# Substitutions in a nanobody designed against a VbhA domain protein

The target is the antitoxin VbhA domain-containing protein of *Corynebacterium auriscanis*.

Target sequence: MLTDREVYRWLDGRIPASVDRTSALNDLDADEDEEAVMSLVAEAFEEGELSLEIVETLKREYPESGYPLESIEWYERQIIENSFEK

Starting nanobody, numbered sequentially: EVQLVESGGGLVQPGGSLRLSCAASGRTSNIIIMGWYRQAPGKGRELVAGIVPVLNSAGYADSVKGRFTISRDNAKNTLYLQMNSLRPEDTAVYYCAFAQGEDDYNVRDSEVYWGQGTLVTVSS

Folding the sequences together gives this model.
């Protein structure tokens, strides 16, 4: 089980540098590591860079009901819907 | 490419059950997402249930949670929707859809295939 900071670093390595990290870095500066992860997820999703591989890892690291799993599941549903609307 | 044929629709009374099937043929590998959609008269098409095989996960629209179950057989050639406790508002044409890629993960480059639909009518 990774720490929130370790999840952030893993995620950061999986998405392009072009995805805006401003909000996530502000969260890290405030020691809000879980929020930093979720801020980066939001930005990756907006740029079409949130993959099912990333979703798989996030669900494994955040398995407990409630936030952030509920948000991760919401992103999964959006990916599914977007894939069928091509 | 995969080809999809739905079956199992019909007329059923409220509270009843139906099981929809979606038979897949052609190339059946690398199916990234499998889903059931429905479209009621005069309404937009909505996602009812979906499976992402590599995540071993199934998701449901809030309106059908606890009543509908999406599943597939071990051969992965047939997708099912078990519909229990049916209500008049479940009346719709039900479609299956598969997103098929070159691998099991990359939806961006996948192609989407649709069946022709099967009608479900829930009425007294």
């Amino acid at each position: 089980m990774l720490t929130d900071r370790e999840v952030y670093r893993w995620l950061d390595g999986r998405i392009p540098a072009s995805v805006d990290r401003t909000s996530a870095l502000n969260d890290l500066d405030a020691d809000e590591d879980e929020e930093a992860v979720m801020s980066l997820v939001a930005e990756a999703f907006e740029e079409g860079e949130l993959s099912l591989e990333i979703v798989e890892t996030l669900k494994r690291e955040y398995p407990e009901s409630g936030y952030p799993l509920e948000s991760i599941e919401w992103y999964e549903r959006q990916i599914i819907e977007n894939s069928f609307e091509k | 490419e995969v080809q999809l044929v739905e079956s199992g629709g019909g007329l059923v009374q409220p509270g009843g059950s139906l099981r929809l099937s979606c038979a897949a043929s052609g190339r059946t590998s690398n199916i990234i997402i499998m889903g059931w959609y429905r479209q009621a008269p005069g309404k937009g098409r909505e996602l009812v249930a979906g499976i992402v095989p590599v995540l071993n996960s199934a998701g449901y629209a809030d309106s059908v949670k606890g009543r509908f179950t999406i599943s597939r057989d071990n051969a992965k050639n047939t997708l099912y929707l078990q519909m229990n406790s049916l209500r008049p508002e479940d009346t719709a044409v039900y479609y299956c859809a598969f997103a098929q890629g070159e691998d099991d993960y990359n939806v961006r480059d996948s192609e989407v295939y649709w069946g022709q639909g099967t009608l479900v009518t829930v009425s007294s």

All structures and binding effects described here, however plausible, are computed rather than measured.

## L55→G, A97→I

The binder variant L55→G, A97→I is flagged for lower predicted affinity than the start, which remains the running best. L55 in CDR2 originally rests against target E56 and E76, and A97 in CDR3 against target F84. The variant cannot be placed reliably. Glycine may cost packing, or isoleucine may crowd F84.

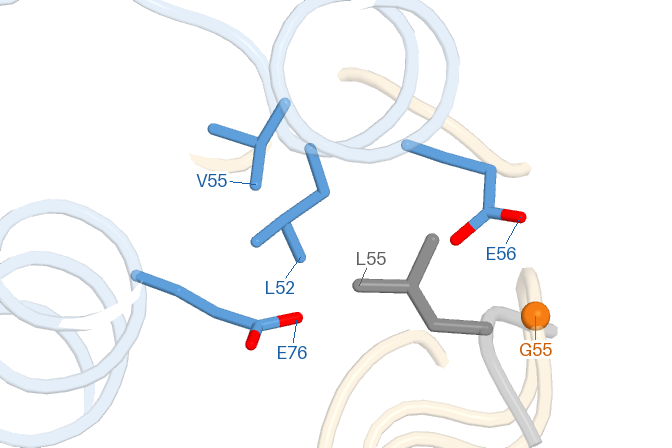
L55→G, with the old side chain gray, the new residue orange and target L52, V55, E56 and E76 blue. In every panel, a dashed line is a polar contact in that particular model; a bond that most other predictions lack is treated as absent in the text.

## V107→T, R108→K, S110→A

Consider V107→T, R108→K and S110→A in CDR3: predicted affinity is about that of the running best, which stays. Residue 107 shifts from target L52 to S83. K108 lacks arginine's salt bridge to target E49 and hydrogen bond to G48, and A110 loses serine's bonds to target K86. These polar links may contribute little, or threonine may offset their loss.

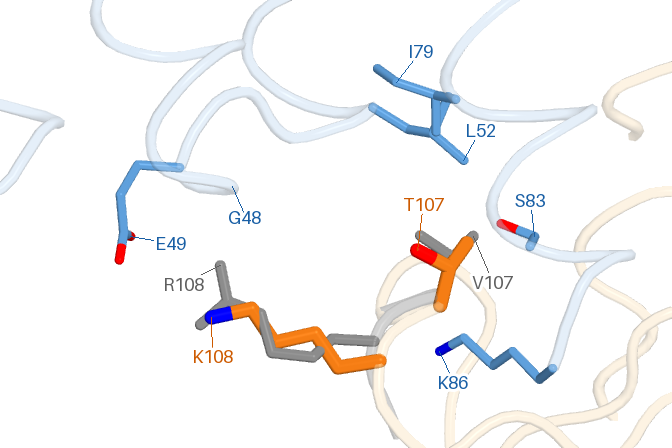
V107→T and R108→K beside target G48, E49, L52, S83 and K86.

## S29→F, V107→T

For predicted binding, S29→F with V107→T is beneficial, and both are carried forward. T107 keeps valine's contact with target L52 and adds packing and a hydrogen bond with S83, though its backbone bond to K86 is absent. Residue 29 in CDR1 makes no lasting contact in either form. Threonine's hydroxyl is thus a plausible cause, but is not isolated.

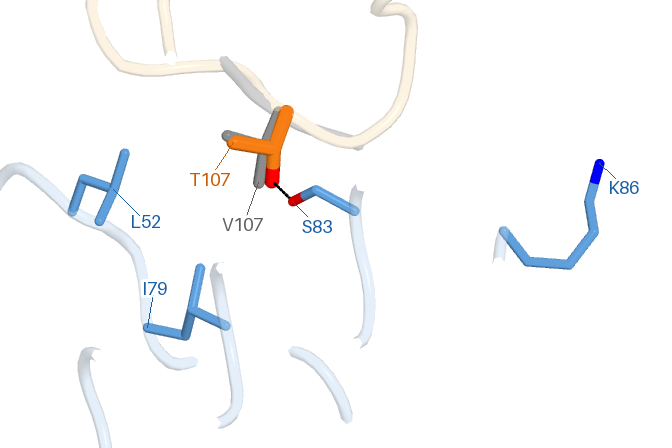
V107→T beside target L52, I79, S83 and K86.

## I32→F, I33→V, G35→Y, Y105→F

The verdict on I32→F, I33→V, G35→Y and Y105→F is much poorer predicted binding. No dependable complex emerges. In the running best, CDR1 residue I33 meets target I80 and F84, while I32 grazes target L52 and G35 grazes target F84. Tyrosine may not fit at 35, and phenylalanine at 105 in CDR3 lacks the hydroxyl for bonding to target E56.

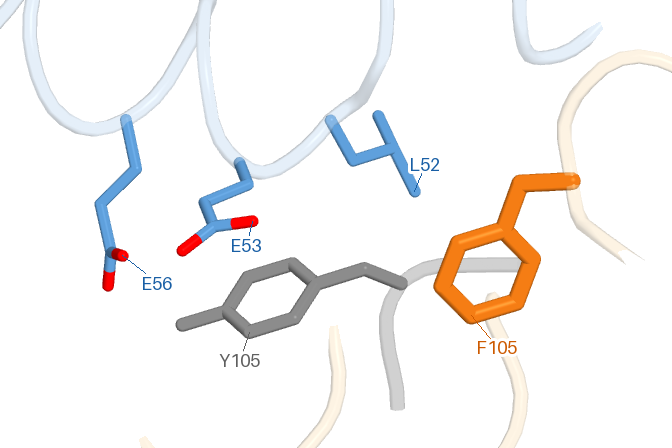
Y105→F, overlaid on the earlier pose, beside target L52, E53 and E56.

## V52→W, Y105→K, T107→S

The variant V52→W, Y105→K, T107→S registers a drop in predicted affinity. The binder sits differently: W52 in CDR2 contacts and hydrogen-bonds to target E76, but valine's contacts with L52 and I80 disappear. Binder residues 105 and 107, both formerly against target L52, disengage. Lost nonpolar packing is a likely cost.

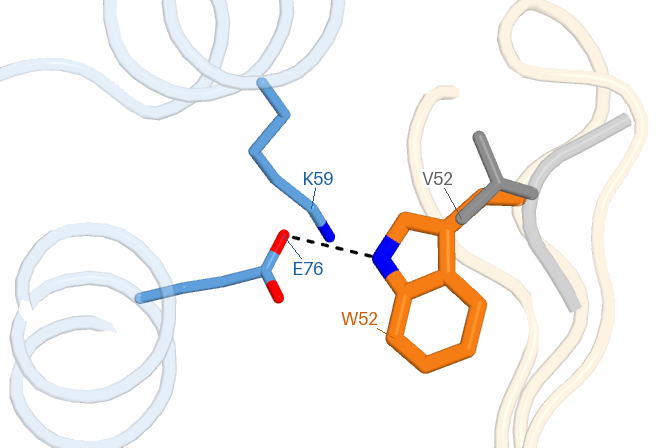
V52→W beside target K59 and E76, with the old binder overlaid on the new pose.

## G50→S, L55→A, D104→P

Consider G50→S, L55→A and D104→P: predicted affinity rises, and this variant becomes the running best. S50 in CDR2 gains contact with target I80, A55 retains only target E56, and P104 in CDR3 has no stable partner.

Elsewhere, binder L47 gains packing and a backbone hydrogen bond with target R77, and binder I33 reaches target L52. Binder V52 leaves target L52 and I80, and S57 trades target E76 for E56 and K59. New packing or a proline-stiffened loop may outweigh the losses.

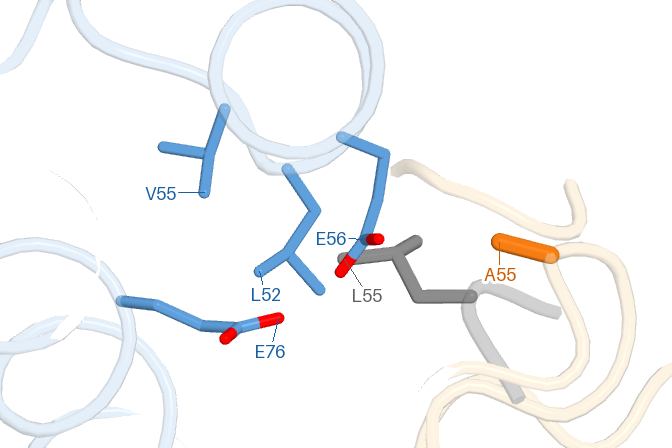
L55→A beside target L52, V55, E56 and E76.

## I32→W, V52→T

For predicted binding, I32→W with V52→T is strongly detrimental. The model finds no convincing arrangement. Previously, I32 only brushes target L52, and V52 lies against target E56. These modest contacts do not explain so large a loss, though tryptophan's bulk could distort CDR1.

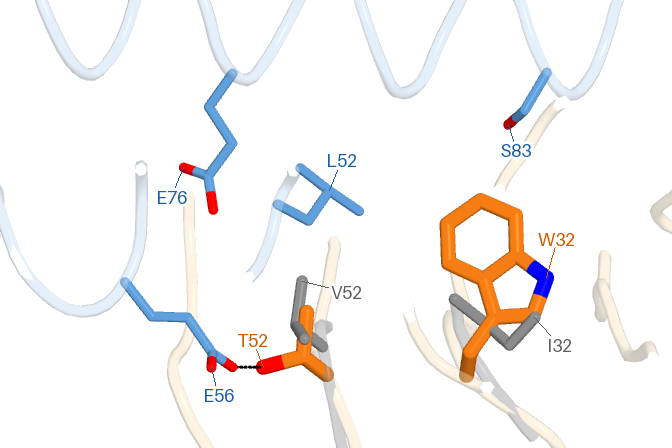
I32→W and V52→T beside target L52, E56, E76 and S83.

## G35→K, Y105→D

The result for G35→K with Y105→D is far poorer predicted binding. Placement becomes uncertain. Lysine would introduce bulk and charge beside target F84, while aspartate would replace a ring lying on target L52 and E53 with a negative charge near glutamates. Either could be responsible.

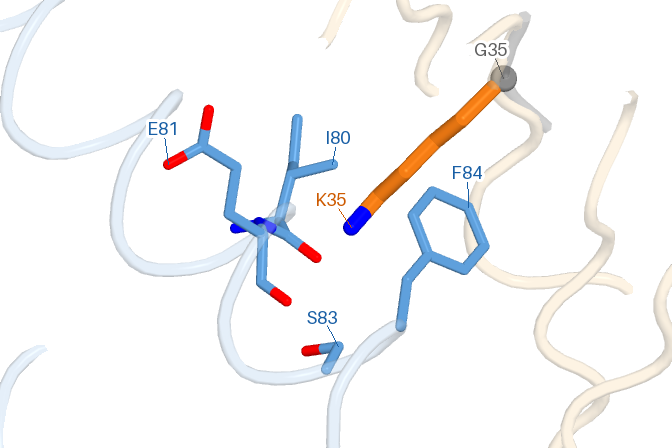
G35→K, overlaid on the earlier pose, beside target I80, E81, S83 and F84.

## V52→E, S57→Y

The CDR2 variant V52→E, S57→Y is flagged for sharply lower predicted affinity. It has no reliable binding geometry. Glutamate may be repelled by target E56, which valine contacts, and tyrosine is probably too long to reproduce serine's hydrogen bonds to target E56 and K59.

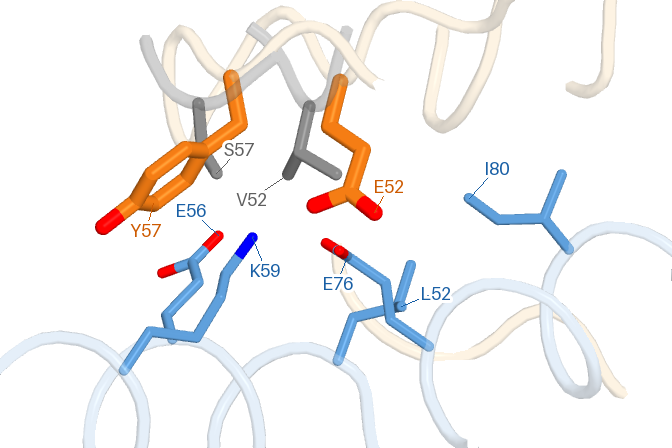
V52→E and S57→Y beside target L52, E56, K59, E76 and I80.

## G35→S, S57→D

Consider G35→S and S57→D: predicted affinity falls far below that of the running best. The complex is poorly defined. Aspartate's side chain cannot donate a hydrogen bond to target E56 as serine's can, and may repel it. Even serine may be too large at binder position 35, next to target F84.

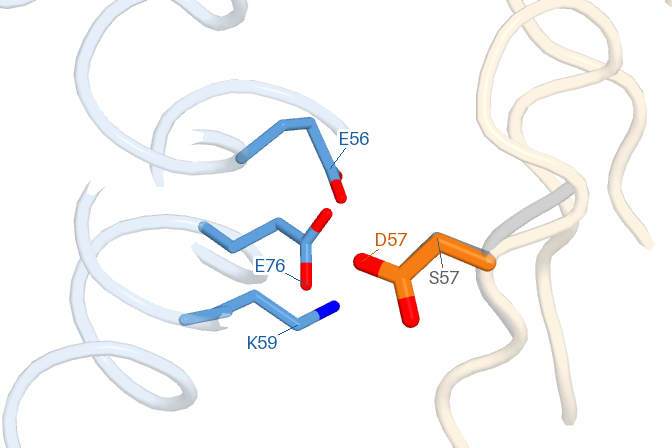
S57→D, overlaid on the earlier pose, beside target E56, K59 and E76.

## A97→W, R108→N

For predicted binding, A97→W with R108→N is highly unfavorable. No trustworthy placement results. Asparagine cannot keep arginine's salt bridge to target E49, but the variant containing R108→K loses that bridge at little net cost. Suspicion therefore leans toward tryptophan, which replaces a small methyl group against target F84.

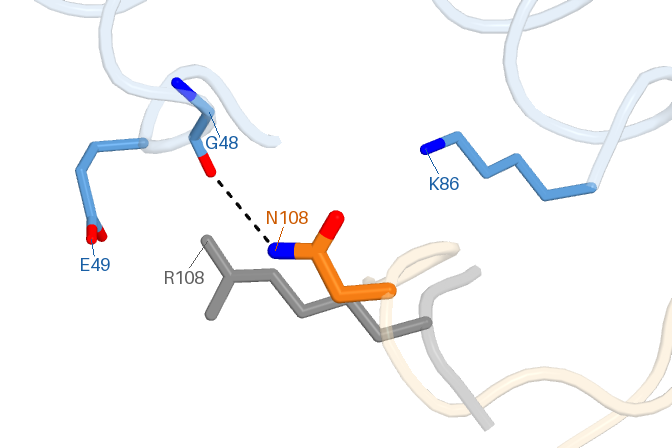
R108→N beside target G48, E49 and K86.

## A55→T, D109→A, V112→T

The verdict on A55→T, D109→A and V112→T is much weaker predicted binding. The variant's contacts are unresolved. Beforehand, A55 touches target E56 and, in CDR3, D109 skims target K86 while V112 rests on target F84. A hydroxyl beside that ring may be costly, or D109 may help shape the loop.

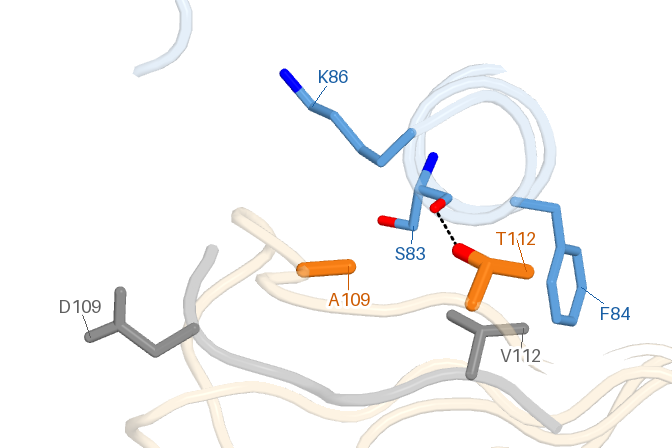
V112→T and D109→A beside target S83, F84 and K86.

## V52→D, A97→P, T107→S

The variant V52→D, A97→P, T107→S registers a steep fall in predicted affinity. It settles into no clear orientation. Aspartate would face the like charge of target E56, proline could disturb the binder strand beside target F84, and serine removes a methyl group from a residue touching target L52 and S83. Their effects cannot be separated.

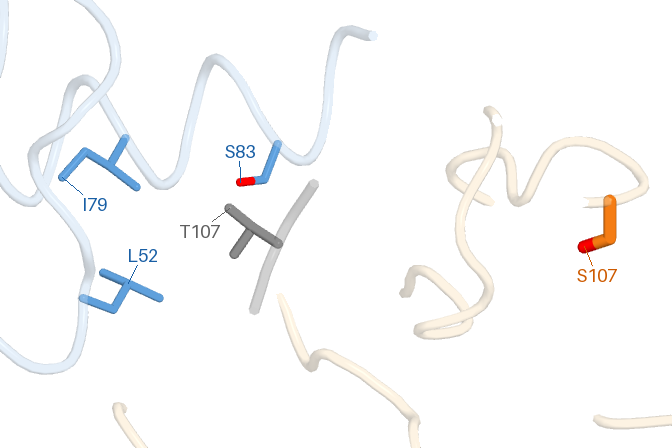
T107→S, overlaid on the earlier pose, beside target L52, I79 and S83.

## N30→G, P53→V, A55→M, N106→D

Consider N30→G, P53→V, A55→M and N106→D: predicted affinity is raised, and all four enter the running best. M55 extends alanine's contact with target E56 to K59, plausibly lying along their aliphatic stems. Binder positions 30, 53 and 106, one in each CDR, lack persistent contacts before and after, but may alter loop shape.

Binder V52 regains target L52 and I80, and Y105 again hydrogen-bonds to target E56. Binder I33 releases target L52, and S57 returns from target E56 and K59 to E76. The gain may reflect this wider adjustment.

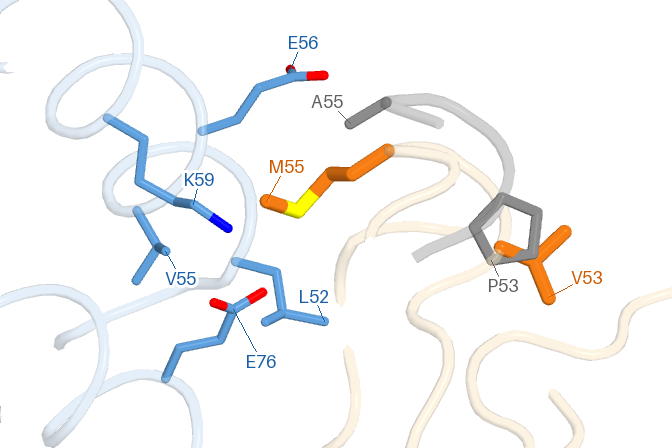
A55→M and P53→V beside target L52, V55, E56, K59 and E76.

## I33→E, F98→N, A99→L, Y105→W

For predicted binding, the combination I33→E, F98→N, A99→L and Y105→W is severely detrimental. No credible complex is obtained. Glutamate would put charge where I33 covers target I80 and F84. In CDR3, A99 contacts that same ring and F98 grazes it, so their replacements may deform its surroundings. Tryptophan may also miss tyrosine's hydrogen bond to target E56.

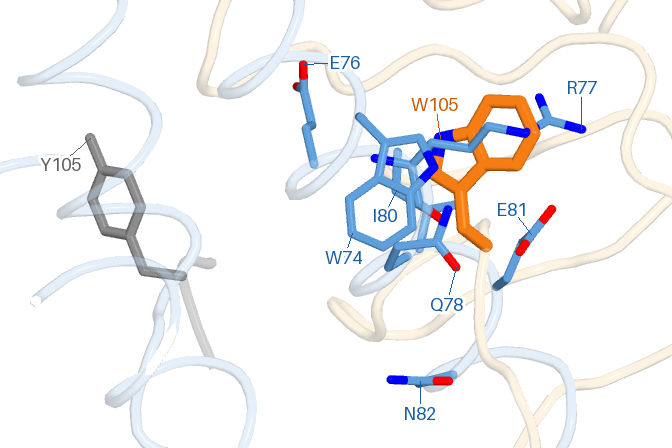
Y105→W, overlaid on the earlier pose, with target W74, E76, R77, I80 and E81.

## S57→K, Y105→E, T107→R, V112→Y

The result for S57→K, Y105→E, T107→R and V112→Y is far weaker predicted binding. The binder's position is indeterminate. Glutamate would replace a ring beside acidic target E53 and E56, inviting repulsion. The other substitutions enlarge compact residues that meet target E76, S83 and F84, respectively, and may overfill those sites.

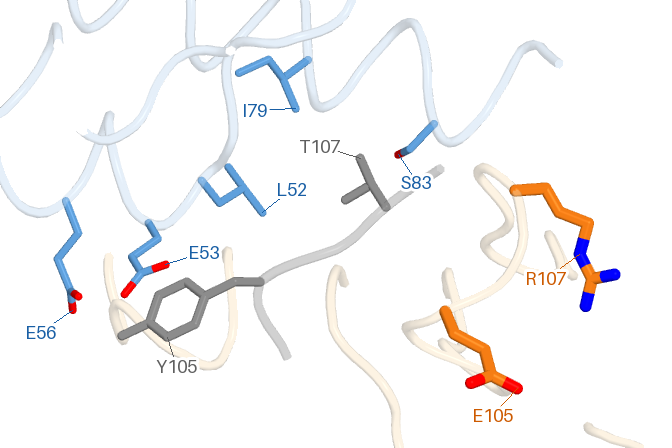
Y105→E and T107→R, overlaid on the earlier pose, beside target L52, E53, E56, I79 and S83.

## The final design and what the predictions favor

The overall best carries S29→F, N30→G, G50→S, P53→V, L55→M, D104→P, N106→D and V107→T. It is predicted to bind far better than the start, with a confidently modelled interface.

Final sequence: EVQLVESGGGLVQPGGSLRLSCAASGRTFGIIIMGWYRQAPGKGRELVASIVVVMNSAGYADSVKGRFTISRDNAKNTLYLQMNSLRPEDTAVYYCAFAQGEDPYDTRDSEVYWGQGTLVTVSS

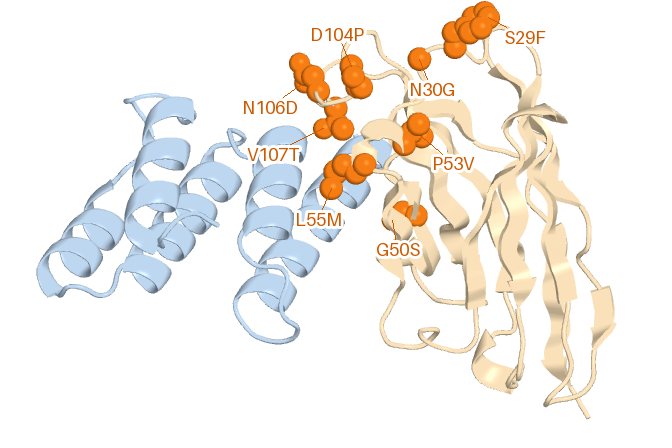
The final complex, with the target pale blue, the binder pale orange and side chains differing from the start as orange spheres.

The predictions favor a close, largely nonpolar enclosure for target F84, built from binder I33, Y37, A97, A99, V112 and W114, with glycine kept at 35. Nearby, binder I33, L47, S50 and V52 cover target I80.

Around target L52 and E56, they favor uncharged binder side chains: valine at 52, flexible methionine at 55, and tyrosine at 105 for both packing and hydrogen bonding. Small hydroxyl-bearing residues suit 57 and 107, facing target E76 and S83. Binder R108 and S110 add polar links to target E49 and K86, but appear more tolerant of change.

Variants with added bulk or polarity around target F84, acidic residues at binder 52, 57 or 105, or any tested replacement of Y105 all fare worse. These are the changes to avoid, although each comes with other substitutions and its individual cost remains an inference.